Biochemist: The target is a DUF3052 domain-containing protein: MPKTAAEKLGIRPGATVTVVNAAADTPLLTELPAEVTVLRERGEEVPDVLVLFAHDAAQLHRDAPGLLAPLTDATKVWIVYRKKGVSDLSRDALMPALTGIGWHGVSLVSVDQAWSAARFRRLEHIGR

The starting minibinder is: QRPPHFPEWQIRALLWHINGGDLPPADEDEEETEEPSEEDLRSYARLWRRIERLRRAGLLPPKR

Structure prediction before any mutation:
Amino acid sequence: MPKTAAEKLGIRPGATVTVVNAAADTPLLTELPAEVTVLRERGEEVPDVLVLFAHDAAQLHRDAPGLLAPLTDATKVWIVYRKKGVSDLSRDALMPALTGIGWHGVSLVSVDQAWSAARFRRLEHIGR
Amino acid sequence: QRPPHFPEWQIRALLWHINGGDLPPADEDEEETEEPSEEDLRSYARLWRRIERLRRAGLLPPKR
Repeated sequence: MPKTAAEKLGIRPGATVTVVNAAADTPLLTELPAEVTVLRERGEEVPDVLVLFAHDAAQLHRDAPGLLAPLTDATKVWIVYRKKGVSDLSRDALMPALTGIGWHGVSLVSVDQAWSAARFRRLEHIGR
Repeated sequence: QRPPHFPEWQIRALLWHINGGDLPPADEDEEETEEPSEEDLRSYARLWRRIERLRRAGLLPPKR
């Protein structure tokens, strides 16, 4: 059986997931594992997974720094972007887009026909 | 030992970094890629930091 989008993003049963900028009906949210807690806005809790939908580069640069600054490697970070050059955040534009704040794209999965997700890690934590 | 494996987009990110962020990205969505091994990620991080050191030493084009 094919993996769901949630499984591809490493969302496990019982996880806490913060999802920012997504429509409520995203396929990511329709096939969640058991007992997942979804938060639609950043709070003070540190989630197991952060999923940031970035419609374009301006939105990414506006929203990502504040969301990512307090995070450690304990949180999996995914940035979700539009496929097929629909926005100015293509794959190759996105992967280095946050290097100025120390975050680097490291993998890519498909969410659905319209969206892909790139995993991001902080360079300081790679290779410790 | 085998050379580190870098997906095409990582190679492009390193080139972007070498060129001071001035190289326009090539832009076709790629099919899914697995996260590189920790060893390969360490190699990537080392190259990234080396490029930054070369830039600070005046040996690469300035950042945009």

Structural biologist: Every structure and binding effect we discuss is predicted, not measured.

Biochemist: Where does a candidate with alanine 26 and glutamate 30 both swapped to tryptophan land relative to our template, the starting design?

Structural biologist: Below it, in the predictions. In the binder's loop, Trp30 settles against target Tyr81, Leu108 and Ser116, which the glutamate at most grazes, while position 26 still only brushes target Asp92. Binder Trp9 loses its packing against target Arg91. Neither swap can be blamed alone.

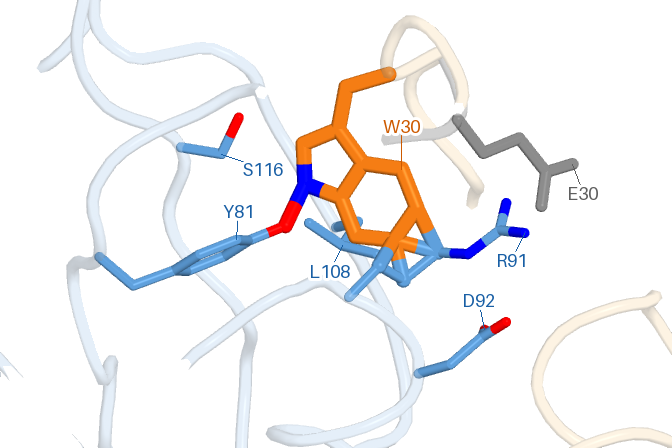
Glutamate 30 to tryptophan, with the old side chain gray, the new one orange, and target residues including Tyr81, Leu108 and Ser116 blue. Dashes in these pictures mark polar contacts in a single prediction; the text follows the consensus of the predictions, so the two can differ.

Biochemist: Does proline 25 to asparagine hurt binding?

Structural biologist: No, predicted binding is essentially unchanged. Unlike the proline, this loop asparagine rests against target Asp92, and binder Glu30 gains a hydrogen bond to target Tyr81. The added contacts bring no clear benefit, so the template stays.

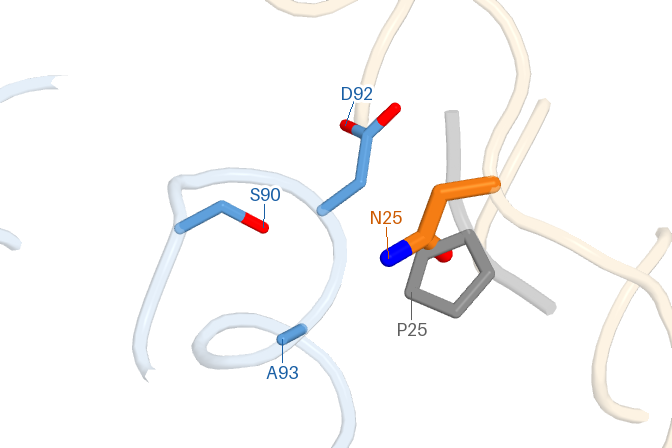
Proline 25 to asparagine, with target Ser90, Asp92 and Ala93.

Biochemist: Does tyrosine 44 to phenylalanine make binding tighter or looser?

Structural biologist: Looser, as modelled. This second-helix ring still lies against target His104, but without the hydroxyl it cannot hydrogen-bond to it, which probably explains the cost. Binder Arg49 also stops packing against target Leu123.

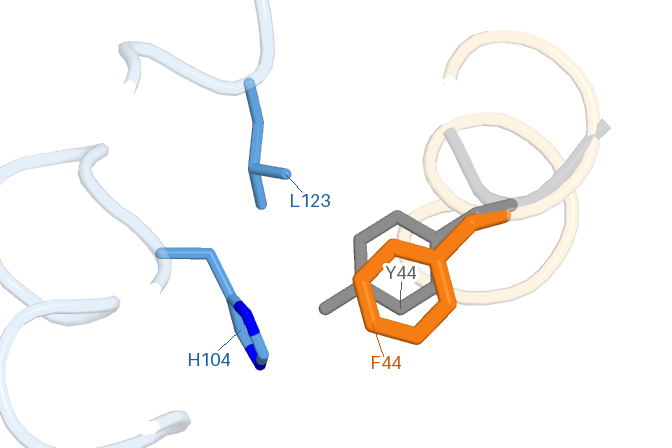
Tyrosine 44 to phenylalanine, with target His104 and Leu123.

Biochemist: Where does tryptophan 48 to glutamine land?

Structural biologist: On par in predicted binding, so it isn't kept. The second-helix tryptophan covers target Thr99, His104 and Leu123, whereas glutamine only skims the surface, and binder Tyr44 loses target His104 too. New packing by binder Trp16 and His17 around target Asp92, Ala93 and Pro96 may compensate.

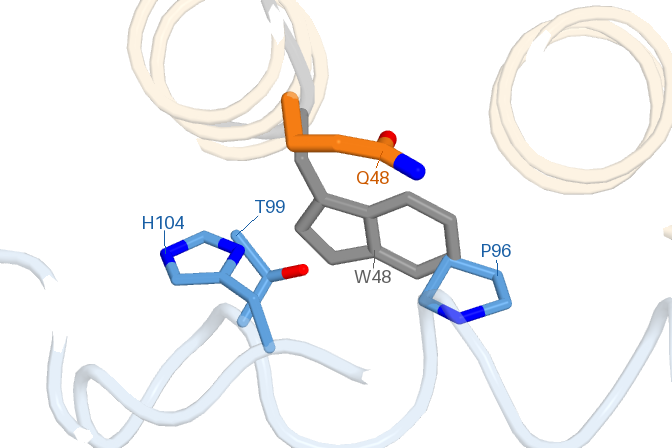
Tryptophan 48 to glutamine, the old binder overlaid on the new pose, with target Pro96, Thr99 and His104.

Biochemist: Does glutamate 28 to tyrosine hurt?

Structural biologist: No, computed binding is about the same, and the template stands. Either loop residue only grazes target Arg91, so this position seems to contribute little.

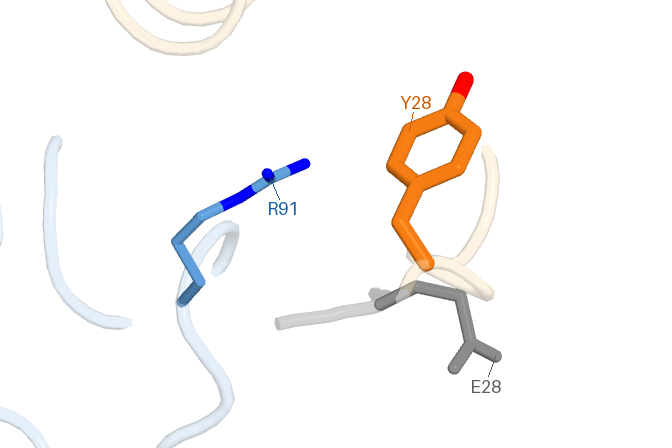
Glutamate 28 to tyrosine, with target Arg91.

Biochemist: Is binding tighter or looser with glutamate 30 to aspartate plus threonine 33 to serine?

Structural biologist: Neither, by prediction, so both are left behind. Asp30 gains a salt bridge to target Lys83, and Ser33 preserves the threonine's hydrogen bonds to the backbone of target Leu108, as suits another small hydroxyl residue. The binder's first helix gains packing, while its second loses contacts with target Leu123.

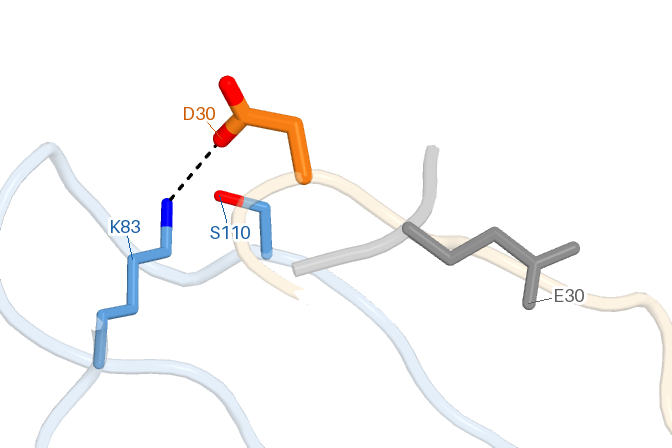
Glutamate 30 to aspartate, the old binder overlaid on the new pose, with target Lys83 and Ser110.

Biochemist: How does leucine 41 to alanine compare with the template?

Structural biologist: It is predicted to fall below it. The second-helix leucine sits against Val106 on a target strand, while alanine merely brushes target Ile126. Binder Ala45, Trp48 and Arg49 also lose contacts with target Leu123, suggesting that leucine helps seat the whole helix.

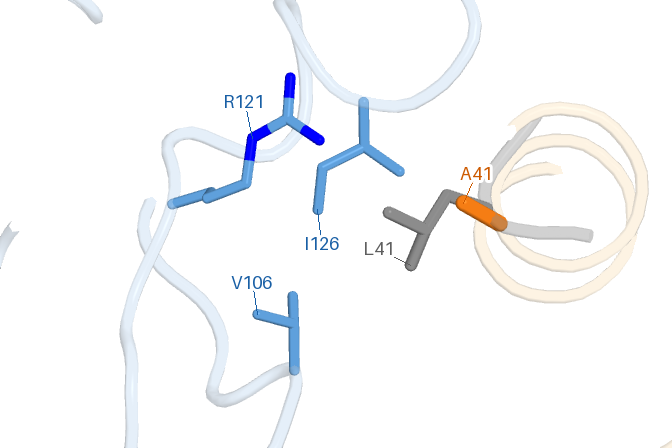
Leucine 41 to alanine, with target Val106, Arg121 and Ile126.

Biochemist: Does alanine 13 to tyrosine hurt binding?

Structural biologist: No, it helps predicted binding, and this candidate becomes the template. The first-helix alanine hardly reaches target Pro96. Tyrosine spans Asp92, Met95 and Pro96 on a target helix and hydrogen-bonds to Asp92. Filling that space apparently outweighs binder Trp9's lost packing against target Arg91 and Met95.

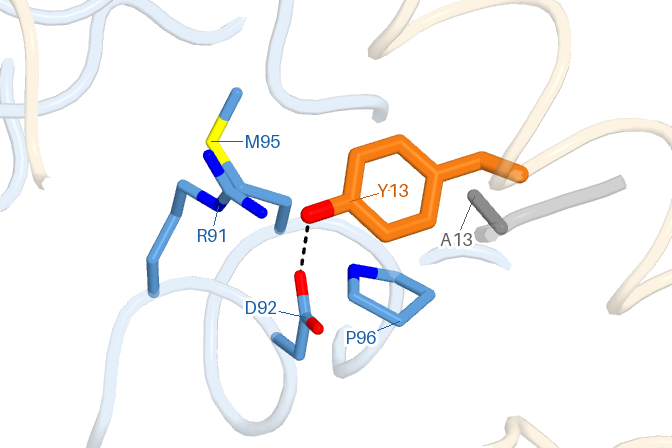
Alanine 13 to tyrosine, with target Arg91, Asp92, Met95 and Pro96.

Biochemist: Does tryptophan 16 to tyrosine tighten or loosen binding?

Structural biologist: It loosens it in the model. Either ring meets target Pro96 from the first helix, but binder Tyr13 loses its hydrogen bond and packing with target Asp92. The cost may therefore come through that neighbour.

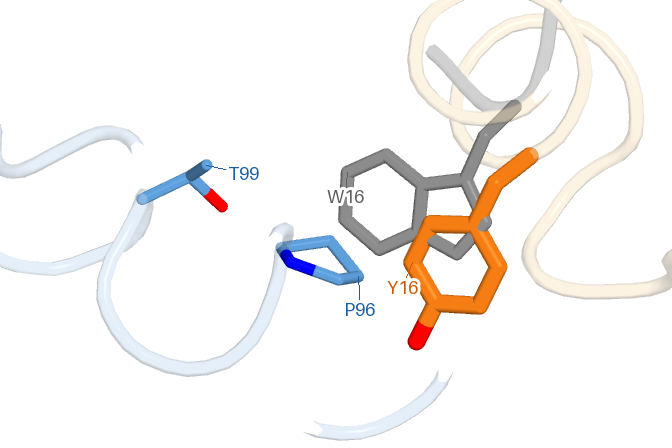
Tryptophan 16 to tyrosine, with target Pro96 and Thr99.

Biochemist: Where does aspartate 22 to arginine with glutamate 31 to arginine land?

Structural biologist: Above the template in predicted binding, so both loop swaps carry forward. Position 22 has no lasting target contact before or after, and position 31 only skims target Leu108. Binder Glu30 gains packing against target Lys83, but the contacts don't really explain the improvement. Reducing this acidic loop's negative charge might help.

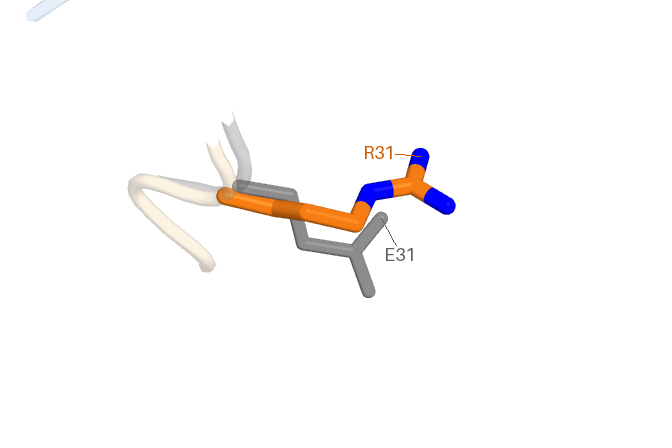
Glutamate 31 to arginine, with no target residue near enough to draw.

Biochemist: On this template, does tryptophan 16 to tyrosine hurt?

Structural biologist: Yes, predicted binding suffers greatly. Here the tyrosine loses hold of target Pro96, and binder Tyr44 comes away from target Leu123. Both comparisons suggest that tryptophan's larger ring fits this site better.

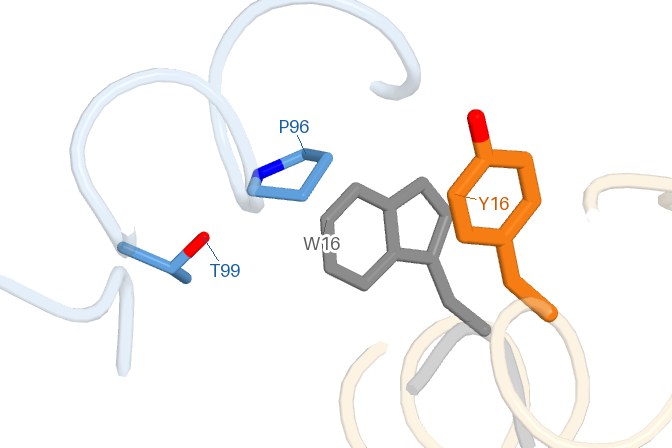
Tryptophan 16 to tyrosine, with target Pro96 and Thr99.

Biochemist: Is binding tighter or looser on returning tyrosine 13 to alanine?

Structural biologist: Looser, as computed. In this template the tyrosine hydrogen-bonds to target Arg91 and Asp92 and lies across Asp92, Met95 and Pro96. Alanine gives all that up, and a new salt bridge from binder Glu8 to target Arg91 apparently cannot replace it.

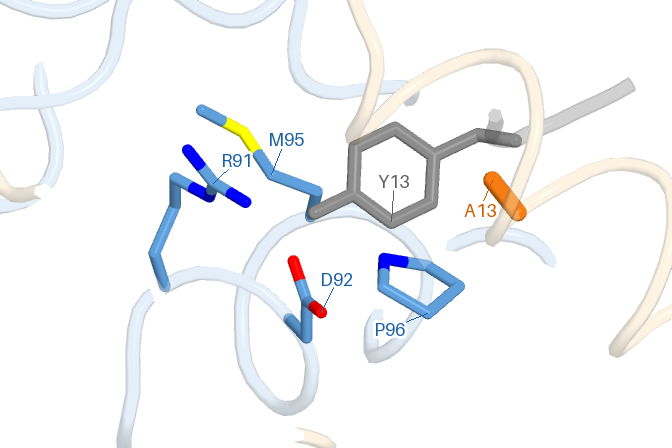
Tyrosine 13 to alanine, with target Arg91, Asp92, Met95 and Pro96.

Biochemist: Where does glutamine 10 to asparagine land?

Structural biologist: Far below the template, in the predictions. This first-helix glutamine has no stable target contact, and asparagine only grazes target Gly105 and Val106. Yet binder Tyr13 loses its hydrogen bonds to target Arg91 and Asp92, so the shorter amide, less suited to helices, may disturb how this one sits.

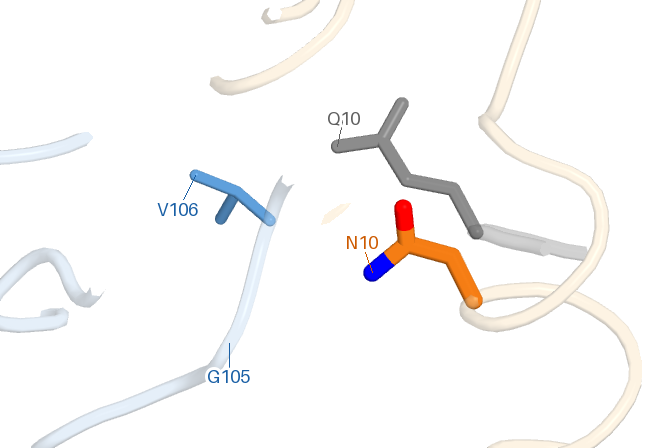
Glutamine 10 to asparagine, with target Gly105 and Val106.

Biochemist: Does leucine 23 to phenylalanine with glutamate 32 to arginine hurt?

Structural biologist: Yes, modelled binding drops sharply. In the loop, Phe23 loses the leucine's contact with target Asp92. Arg32 forfeits the glutamate's salt bridge to target Lys8, its packing against Val109 and Ser110, and its hydrogen bond to the Ser110 backbone. Reversing a charge that pairs with lysine is a plausible cause, though the swaps aren't separated.

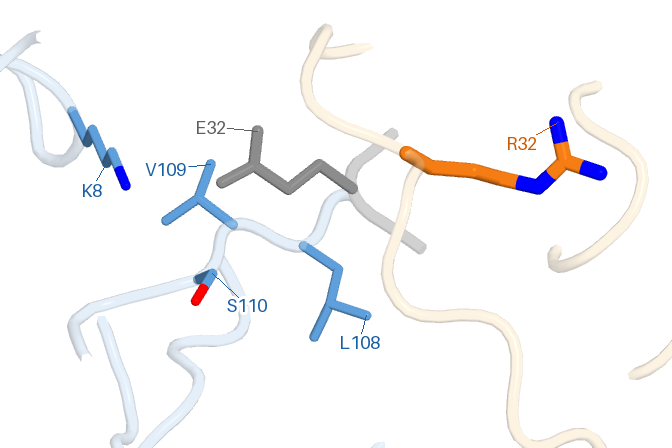
Glutamate 32 to arginine, with target Lys8, Leu108, Val109 and Ser110.

Biochemist: Does the leucine 41 to tyrosine candidate bind more tightly or more loosely?

Structural biologist: Much more loosely, by prediction. Both side chains meet target Val106 and Ile126, and tyrosine adds target Arg121, so the contacts don't explain it. Since alanine also does worse, I infer that this site prefers a medium-sized aliphatic residue.

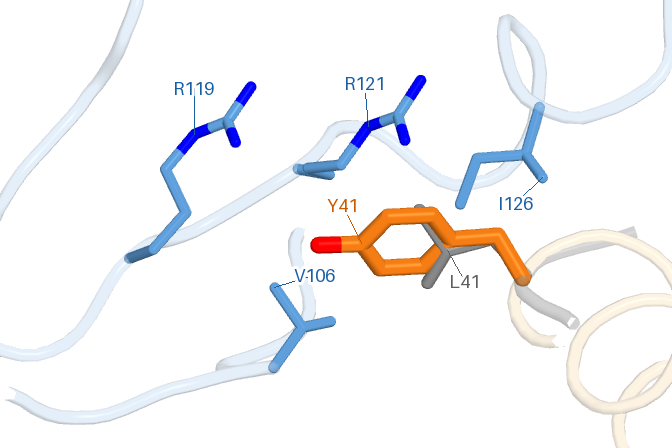
Leucine 41 to tyrosine, with target Val106, Arg119, Arg121 and Ile126.

Biochemist: Where does tryptophan 9 to phenylalanine land?

Structural biologist: Above the template in predicted binding, and it is kept. The smaller first-helix ring retains target Met95, Gly105, Val106 and Ser107 and adds Arg91. Binder Gln10 gains a hydrogen bond to the backbone of target Val106, and binder Arg12 no longer crowds the like-charged target Arg91. The helix may simply settle better.

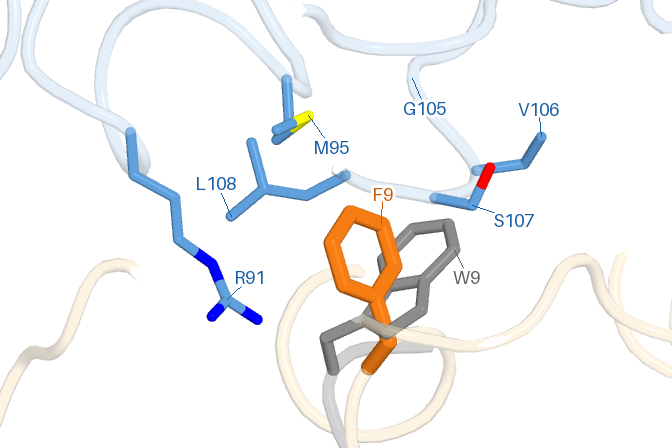
Tryptophan 9 to phenylalanine, with target residues including Arg91, Met95, Gly105, Val106 and Ser107.

Biochemist: Which candidate is best overall?

Structural biologist: That one, predicted to bind far better than the start. It carries tryptophan 9 to phenylalanine, alanine 13 to tyrosine, aspartate 22 to arginine and glutamate 31 to arginine.

Its sequence is: QRPPHFPEFQIRYLLWHINGGRLPPADEDERETEEPSEEDLRSYARLWRRIERLRRAGLLPPKR

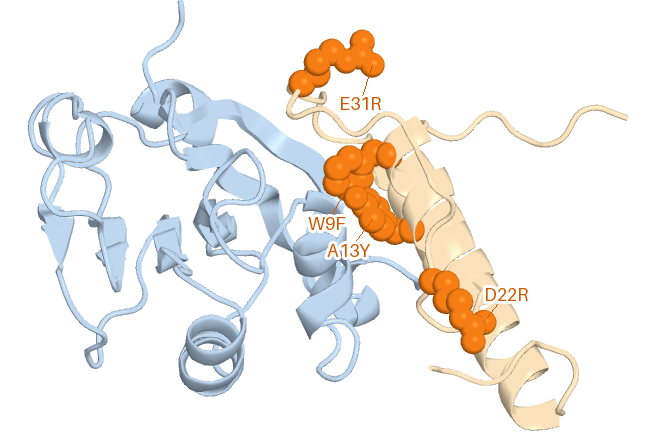
The whole final complex, with the target pale blue, the binder pale orange, and side chains that differ from the start as orange spheres.

Biochemist: What does this target want from a binder?

Structural biologist: The predictions favor aromatics of particular sizes on the binder's first helix: phenylalanine at 9 against target Met95 and Val106, tyrosine at 13 bonding to target Arg91 and Asp92, and tryptophan at 16 over target Pro96. On the second helix, they favor leucine at 41 against target Val106 and Ile126, and tyrosine at 44 for its hydrogen bond to target His104.

In the loop, they favor arginines at 22 and 31, and keeping Leu23 and Glu32, which meet target Asp92 and Lys8 respectively, though each pair is only assessed together. Threonine or serine at 33 can bond to the backbone of target Leu108.

They argue against shortening binder Gln10 or shrinking Tyr13 or Trp16, removing Tyr44's hydroxyl, and making position 41 tiny or aromatic. Extra loop contacts alone don't reliably improve predicted binding.